# Shaping a minibinder against a response regulator

Our target is a response regulator, or possibly one domain of it: MTTIDAGQPAAQSPADLPGDVLIVEDDPLIALDLSETIMSFGVASVRTAGTVAGALQQIDERKPDFVLLDLRLGGEKSFAVAQRLKTLMIPFAFTTGYVGTGGVPAAFADVAVLIKPYVLDNLRIALQSWRASA

The starting minibinder is: SEIIEYFRREAEKISKDPLARTLFVRAYYLLRSGNPKAMEMAKLFIEKYPEHKELAEFFIKYVKENQ

Folding the sequences together gives this model.
């Protein structure tokens, strides 16, 4: 028997989330927390990269729908990744520690910044708005 | 929710780092929900915050006992 029941109203629209999210984060605990949280929102594919080089390789291999990009990766600024994402017109947001957001260049002034520890609603909203950036 | 708030308060007593407190509470939530990544998250927490390893080890024991 095939299931034909019409769905009940769902406030959570599945079409409003990216299909493939790349997390660029060098701390494995933070990367796992973000990955599990984003999957719990219903995102089907979540990838991680811990270095600038690894992130660039994954972006070039398969363009993600949305990227969460740590400002620092092992003492290195991540702006090379940010520039590549801008060039490829891939939407993204920066993530940063609670210490502050100093040093974001003017070229990225319009990019949203999520401060660790993430408020779950703010993270969900950032993911939900990725399509609306068009 | 009440139990998550209890562990959040315990994390505040143990750590002055808001990030550490949040990650600890989330690890506990994964443990309580039966998420298969809960053990990995607990181990990573011990590696990142060895000063709080006793609390993480308590949660690992709790998971094993409650399967």
């Amino acid at each position: 028997m095939t299931t034909i029941d019409a769905g009940q109203p769902a406030a959570q629209s599945p079409a409003d989330l990216p299909g493939d999210v790349l997390i660029v984060e060098d701390d494995p605990l933070i990367a796992l927390d973000l990955s599990e949280t984003i999957m719990s929102f219903g995102v089907a594919s979540v990838r991680t990269a811990g270095t600038v080089a690894g992130a660039l390789q994954q972006i070039d291999e398969r363009k993600p729908d949305f990227v969460l990009l740590d400002l620092r990766l092992g003492g290195e600024k991540s702006f090379a990744v940010a520039q590549r994402l801008k060039t490829l017109m891939i939407p993204f947001a920066f993530t940063t520690g609670y210490v502050g957001t100093g040093g974001v260049p003017a070229a990225f002034a319009d990019v949203a910044v999520l401060i660790k520890p993430y408020v779950l609603d703010n993270l969900r909203i950032a993911l939900q708005s990725w399509r609306a950036s068009a | 929710s009440e139990i998550i708030e209890y562990f959040r308060r315990e994390a505040e007593k143990i750590s002055k780092d808001p990030l550490a407190r949040t990650l600890f509470v989330r690890a506990y939530y994964l443990l309580r929900s039966g998420n298969p990544k809960a053990m990995e998250m607990a181990k990573l927490f011990i590696e990142k915050y060895p000063e709080h390893k006793e609390l993480a080890e308590f949660f690992i024991k709790y998971v094993k006992e409650n399967q």

Every structure and every shift in binding here comes from computer prediction, with nothing measured in the lab.

## Around helices 2 and 3

We begin with S15->E, and the binder is predicted to bind more tightly. Position 15 lies in a binder loop, and neither serine nor glutamate keeps up a contact with the target, so the contacts don't explain the gain. We carry E15 forward in the working design, the best so far, against which each new step is judged.

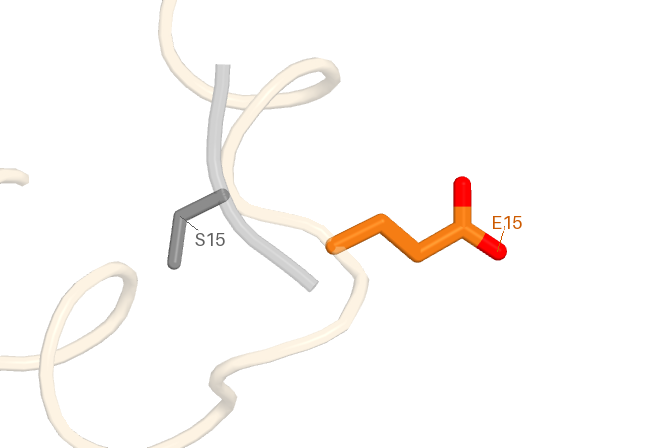
S15->E, with the old binder laid onto the new pose and no target residue near enough to draw; close-ups show old side chains in gray, new ones in orange and target residues in blue. Here and below, any dashes link polar atoms that lie close in one sampled model; only those that persist from model to model count as bonds in the text.

Next comes M41->R, which is predicted to bind far more weakly. From binder helix 3, the methionine nestles against the target's L29, L32 and D33. With arginine there, the binder has no dependable placement on the target. You might expect arginine to welcome a nearby aspartate, but the likely problem is burying a charge against the leucines. We keep M41.

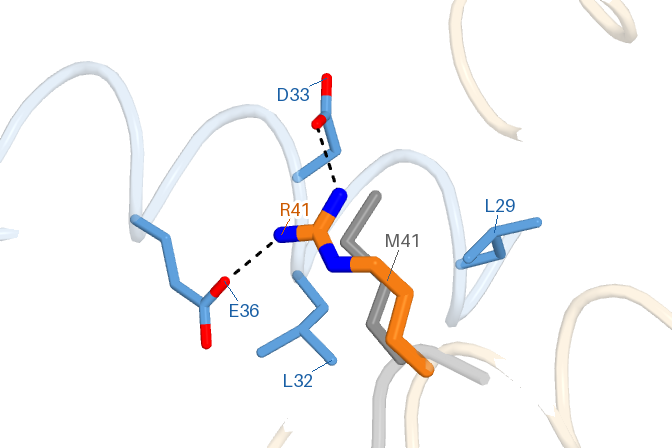
M41->R beside the target's L29, L32, D33 and E36.

With R32->A, on binder helix 2, predicted binding stays about the same. Neither the long arginine nor the short alanine engages the target steadily, so there is presumably little to lose. The working design stays as it is.

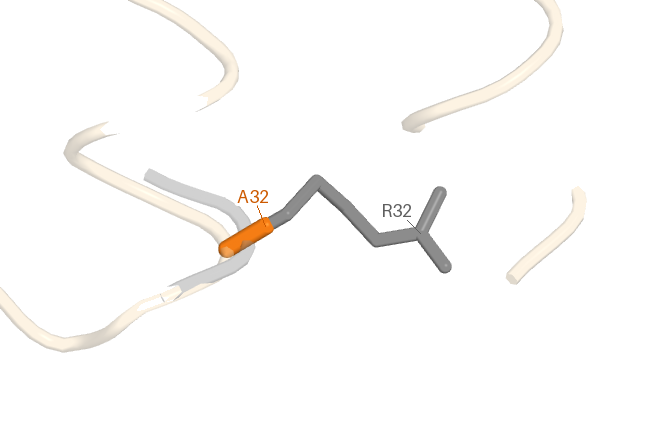
R32->A, with no target residue close enough to show.

Now take N35->F. This variant is predicted to bind much more weakly. The asparagine, in the loop between binder helices 2 and 3, makes a hydrogen bond to the target's E36, and with phenylalanine no convincing complex emerges. A bulky nonpolar ring cannot supply that bond, which may be why it suits this acidic neighbor so poorly. N35 stays.

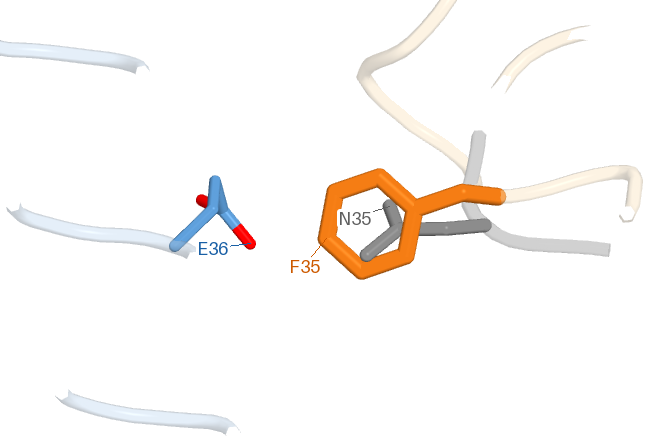
N35->F next to the target's E36.

## Facing the target's P117, D33 and L29

Our next step pairs L19->E with R26->H, and the result is predicted to bind far more weakly. Both positions are on binder helix 2. L19 rests on the target's P117. R26 lies against the target's D33 and L120, forms a salt bridge with that aspartate, and donates a hydrogen bond to the backbone of the target's Y118.

The variant cannot be placed with confidence. Plausibly we have given up both a nonpolar contact and a polar anchor, though this step cannot divide the blame. Neither change is kept.

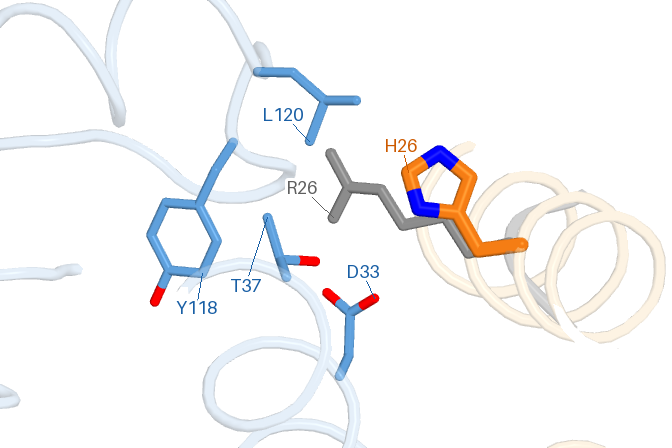
R26->H, with the variant laid onto the earlier design's pose, near the target's D33, T37, Y118 and L120.

Put L30->F together with F45->R, and the binder is again predicted to bind much more weakly. In the working design, L30 on helix 2 only grazes the target's E36, while F45 on helix 3 leans on the target's L29. We get no reliable arrangement for the variant. I suspect the charge placed against that leucine, but the new ring at binder position 30 could contribute too. We drop both.

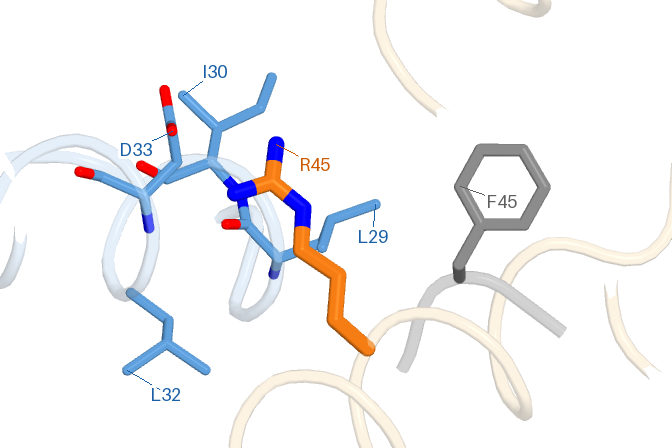
F45->R, with the variant overlaid on the earlier design's pose, beside the target's L29, I30, L32 and D33.

Now we combine R26->H with L30->W, a pair that is predicted to bind more weakly. The histidine still touches the target's D33 and hydrogen-bonds to it, but the salt bridge is gone, as are the contacts with the target's L120 and Y118 backbone. The tryptophan reaches further than leucine, covering the target's E36, T37 and S40.

Notice that the effects spread to helix 3. The binder's M41 trades the target's L29 and D33 for E36, and the binder's L44 lets go of the target's L32. The added surface apparently fails to repay these losses, so we leave this pair behind.

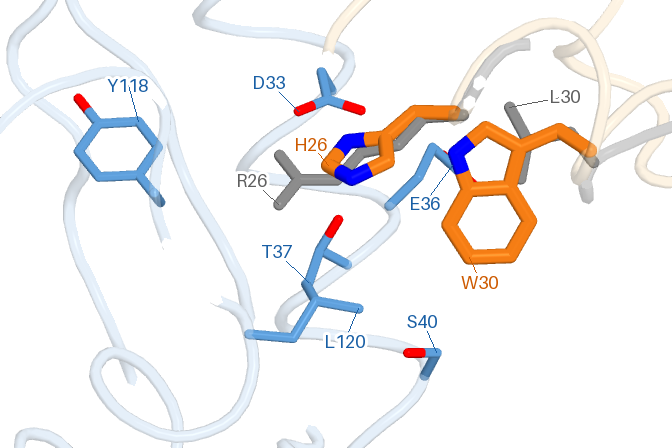
R26->H and L30->W among the target's D33, E36, T37, S40, Y118 and L120.

On its own, R26->E is predicted to bind far more weakly. Where arginine ties the binder to the target's D33 and Y118 backbone, glutamate leaves us without a trustworthy complex. It cannot donate that backbone hydrogen bond, and it probably repels the aspartate. Because this change comes alone, it is our clearest evidence for keeping R26.

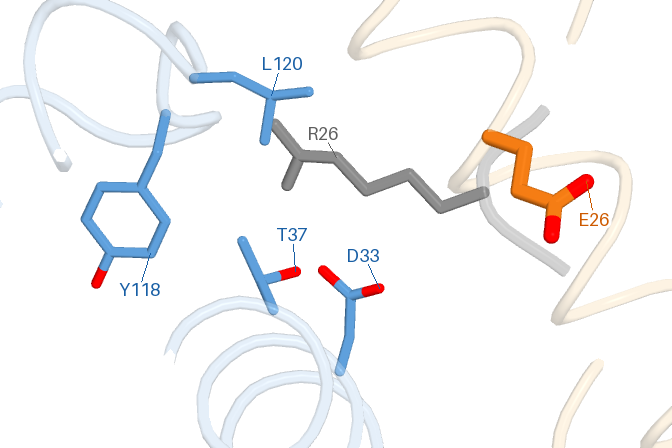
R26->E near the target's D33, T37, Y118 and L120.

## Beside the target's L32, E36 and P117

We turn to Y29->D with E40->K, and this design is predicted to bind more tightly. Binder position 29, on helix 2, has no lasting target contact before or after. Position 40, on helix 3, sits against the target's L32 as either glutamate or lysine.

So the contacts offer no explanation. Lysine may be more comfortable near a target helix carrying D33 and E36, but that is an inference, and neither change is tested alone. Both join E15 in the working design.

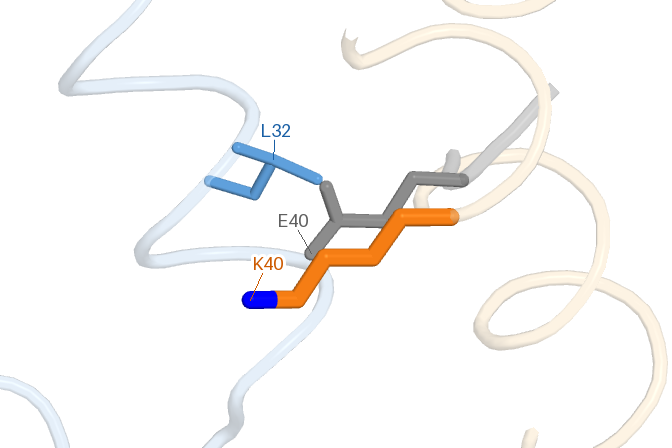
E40->K alongside the target's L32.

N35->H leaves predicted binding essentially unchanged. Histidine preserves the loop's hydrogen bond to the target's E36 and adds some packing against it, while the binder's K37 slips off the target's L32. Compare this with phenylalanine: a ring seems acceptable here if it can still make the hydrogen bond. With no clear gain, we stay with asparagine.

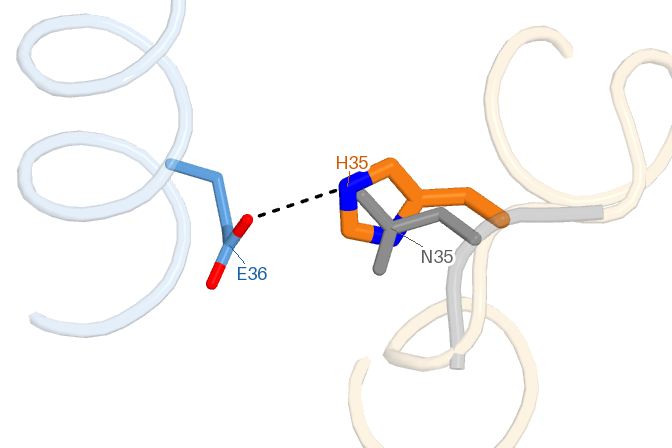
N35->H beside the target's E36.

When we make L19->F and N35->S together, the binder is predicted to bind more weakly. Phenylalanine keeps leucine's contact with the target's P117 and extends to its I30 and K116. Serine, shorter than asparagine, loses the hydrogen bond and scarcely reaches the target's E36. That loss would fit our other results at binder position 35, although we cannot rule out a cost from the phenylalanine. We take neither change.

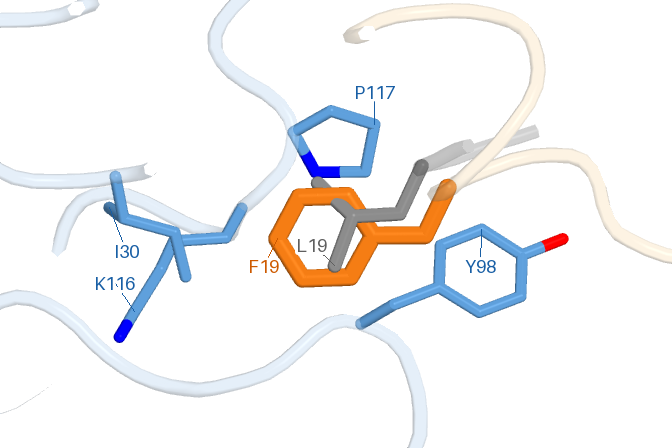
L19->F among the target's I30, Y98, K116 and P117.

The following step, L19->E with S33->A, is also predicted to bind more weakly. Binder position 33, on helix 2, has no steady partner in either form. At position 19, leucine's packing on the target's P117 dwindles to a glancing touch from glutamate. That looks like the likelier cause, since a charged group is a poor match for proline's nonpolar ring. The working design keeps L19 and S33.

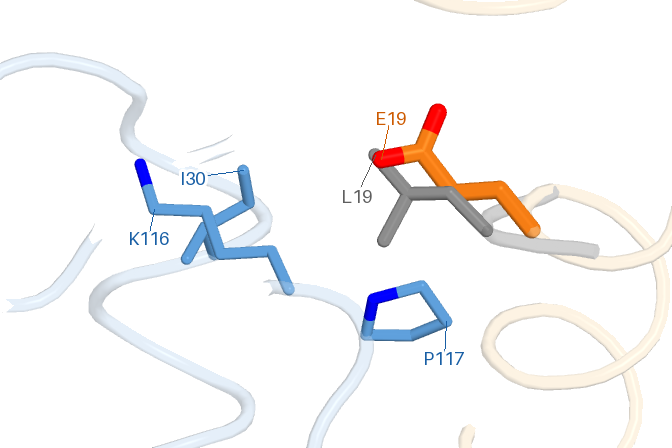
L19->E near the target's I30, K116 and P117.

## The target's D27 and the binder's periphery

Here we change F45->V and K48->F, and the variant is predicted to bind much more weakly. Both original residues reach from binder helix 3 to the target's L29, and the lysine also lies against the target's D27, forming a salt bridge. The variant finds no well-defined position. Valine offers less nonpolar surface and phenylalanine has no charge, so either or both could be responsible. We discard the pair.

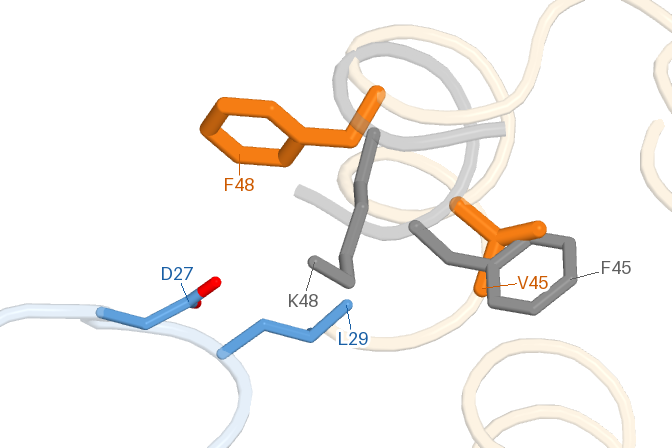
K48->F and F45->V beside the target's D27 and L29.

What about K48->V alone? It too is predicted to bind far more weakly. Even with the binder's F45 intact, no credible complex appears. Valine cannot pair with the target's D27 and is probably too short to replace lysine's chain along the target's L29. We retain the lysine.

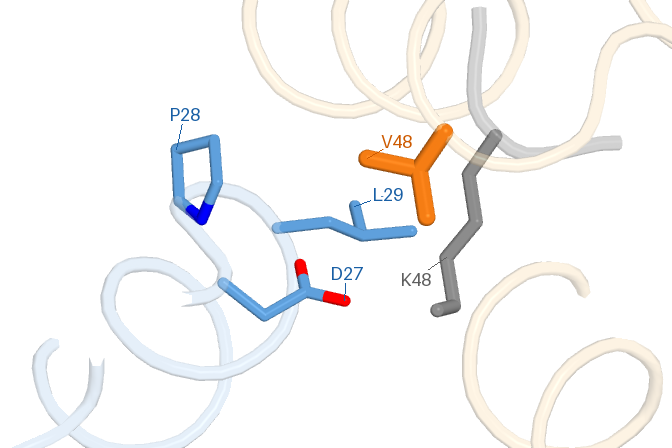
K48->V near the target's D27, P28 and L29.

Over on binder helix 4, K61->A makes little difference to predicted binding. Neither residue has a regular contact with the target, which is consistent with this lysine being dispensable. We don't adopt the change.

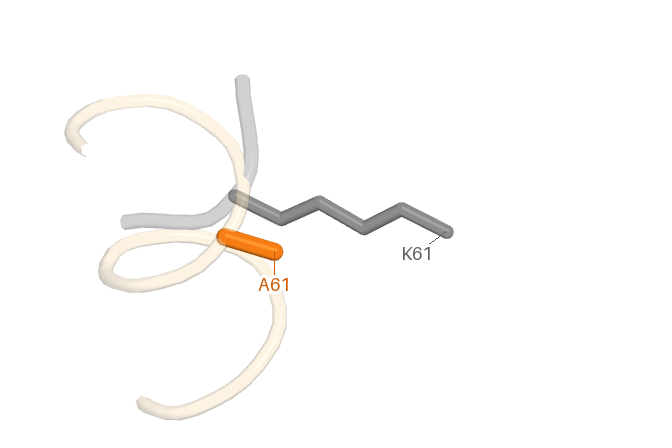
K61->A, with no target residue within drawing range.

Back on helix 3, K48->H is predicted to bind much more weakly. Histidine still meets the target's L29 and even hydrogen-bonds to its D27, but the salt bridge disappears, and the binder's K37 loses touch with the target's L32. Histidine is shorter than lysine and mostly uncharged at neutral pH. Taken with the valine and phenylalanine variants, this suggests that the position needs positive charge and reach. K48 remains.

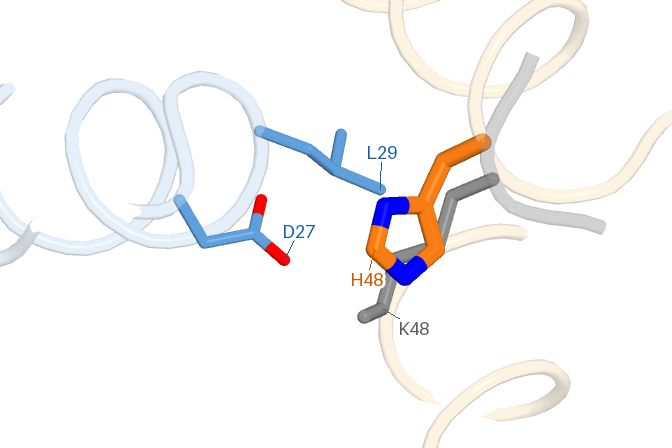
K48->H alongside the target's D27 and L29.

With Y28->I, on binder helix 2, the design is predicted to bind more tightly. Neither tyrosine nor isoleucine holds a contact with the target, and elsewhere the binder's K37 gives up its packing on the target's L32. The contacts don't account for the gain, and an effect on the binder's own fold is only a guess. I28 enters the working design.

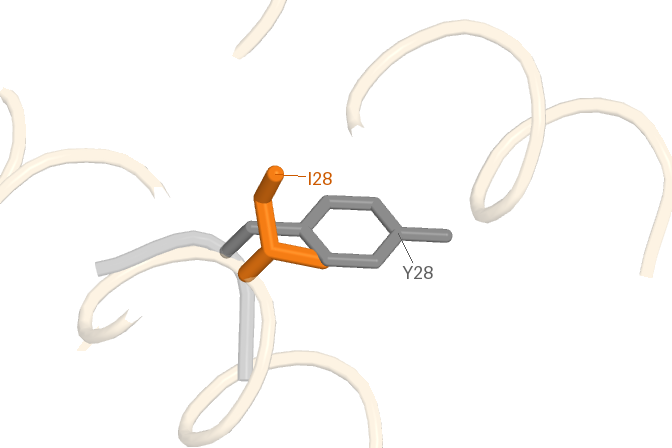
Y28->I, with no target residue near enough to appear.

## The interface as a whole

That brings us to our best design, which carries S15->E, Y28->I, Y29->D and E40->K: SEIIEYFRREAEKIEKDPLARTLFVRAIDLLRSGNPKAMKMAKLFIEKYPEHKELAEFFIKYVKENQ

It is predicted to bind far more tightly than the starting design, and its interface is modelled with confidence. Of the changed positions, only 40 steadily touches the target. Compared with the start, the binder's P18 no longer rests on the target's P117, and the binder's K37 has left the target's L32 and forms a salt bridge with its E36.

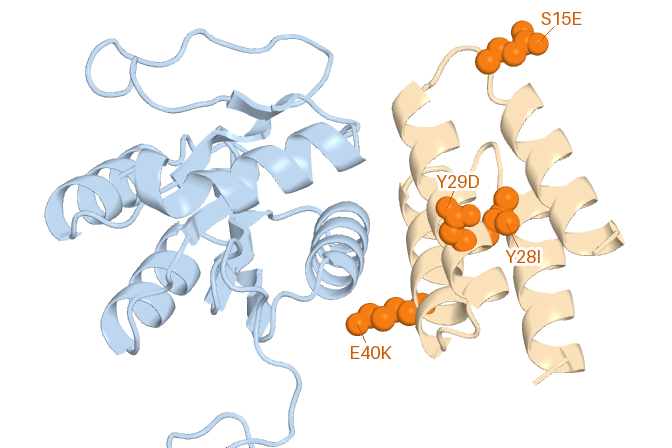
The whole final complex, with the target in pale blue, the binder in pale orange and the side chains that differ from the start as orange spheres.

So what does this target want from a binder? The predictions favor nonpolar cover for its P28, L29 and L32, supplied here by the binder's L23, M41, L44, F45 and Y49. The target's P117 is met by the binder's L19 and T22, and leucine remains the best-supported choice at 19. Several of these positions are never varied, so their case rests on modelled contacts alone.

Around that nonpolar patch, the predictions favor specific partners for the target's acidic residues. They call for long, positive side chains at binder positions 26 and 48: arginine for the target's D33 and Y118 backbone, and lysine for its D27. At binder position 35, they favor asparagine or histidine, either of which can hydrogen-bond to the target's E36.

They argue against arginine at binder position 41, a nonpolar ring at 35, and giving up the salt bridge at 26 or 48. Arginine at 45 and glutamate at 19 also look unfavorable, though we see them only in paired changes. Extra contacts from larger rings are no guarantee of tighter predicted binding. What the predictions favor here is preserving the central packing and its polar anchors while exploring the positions around them.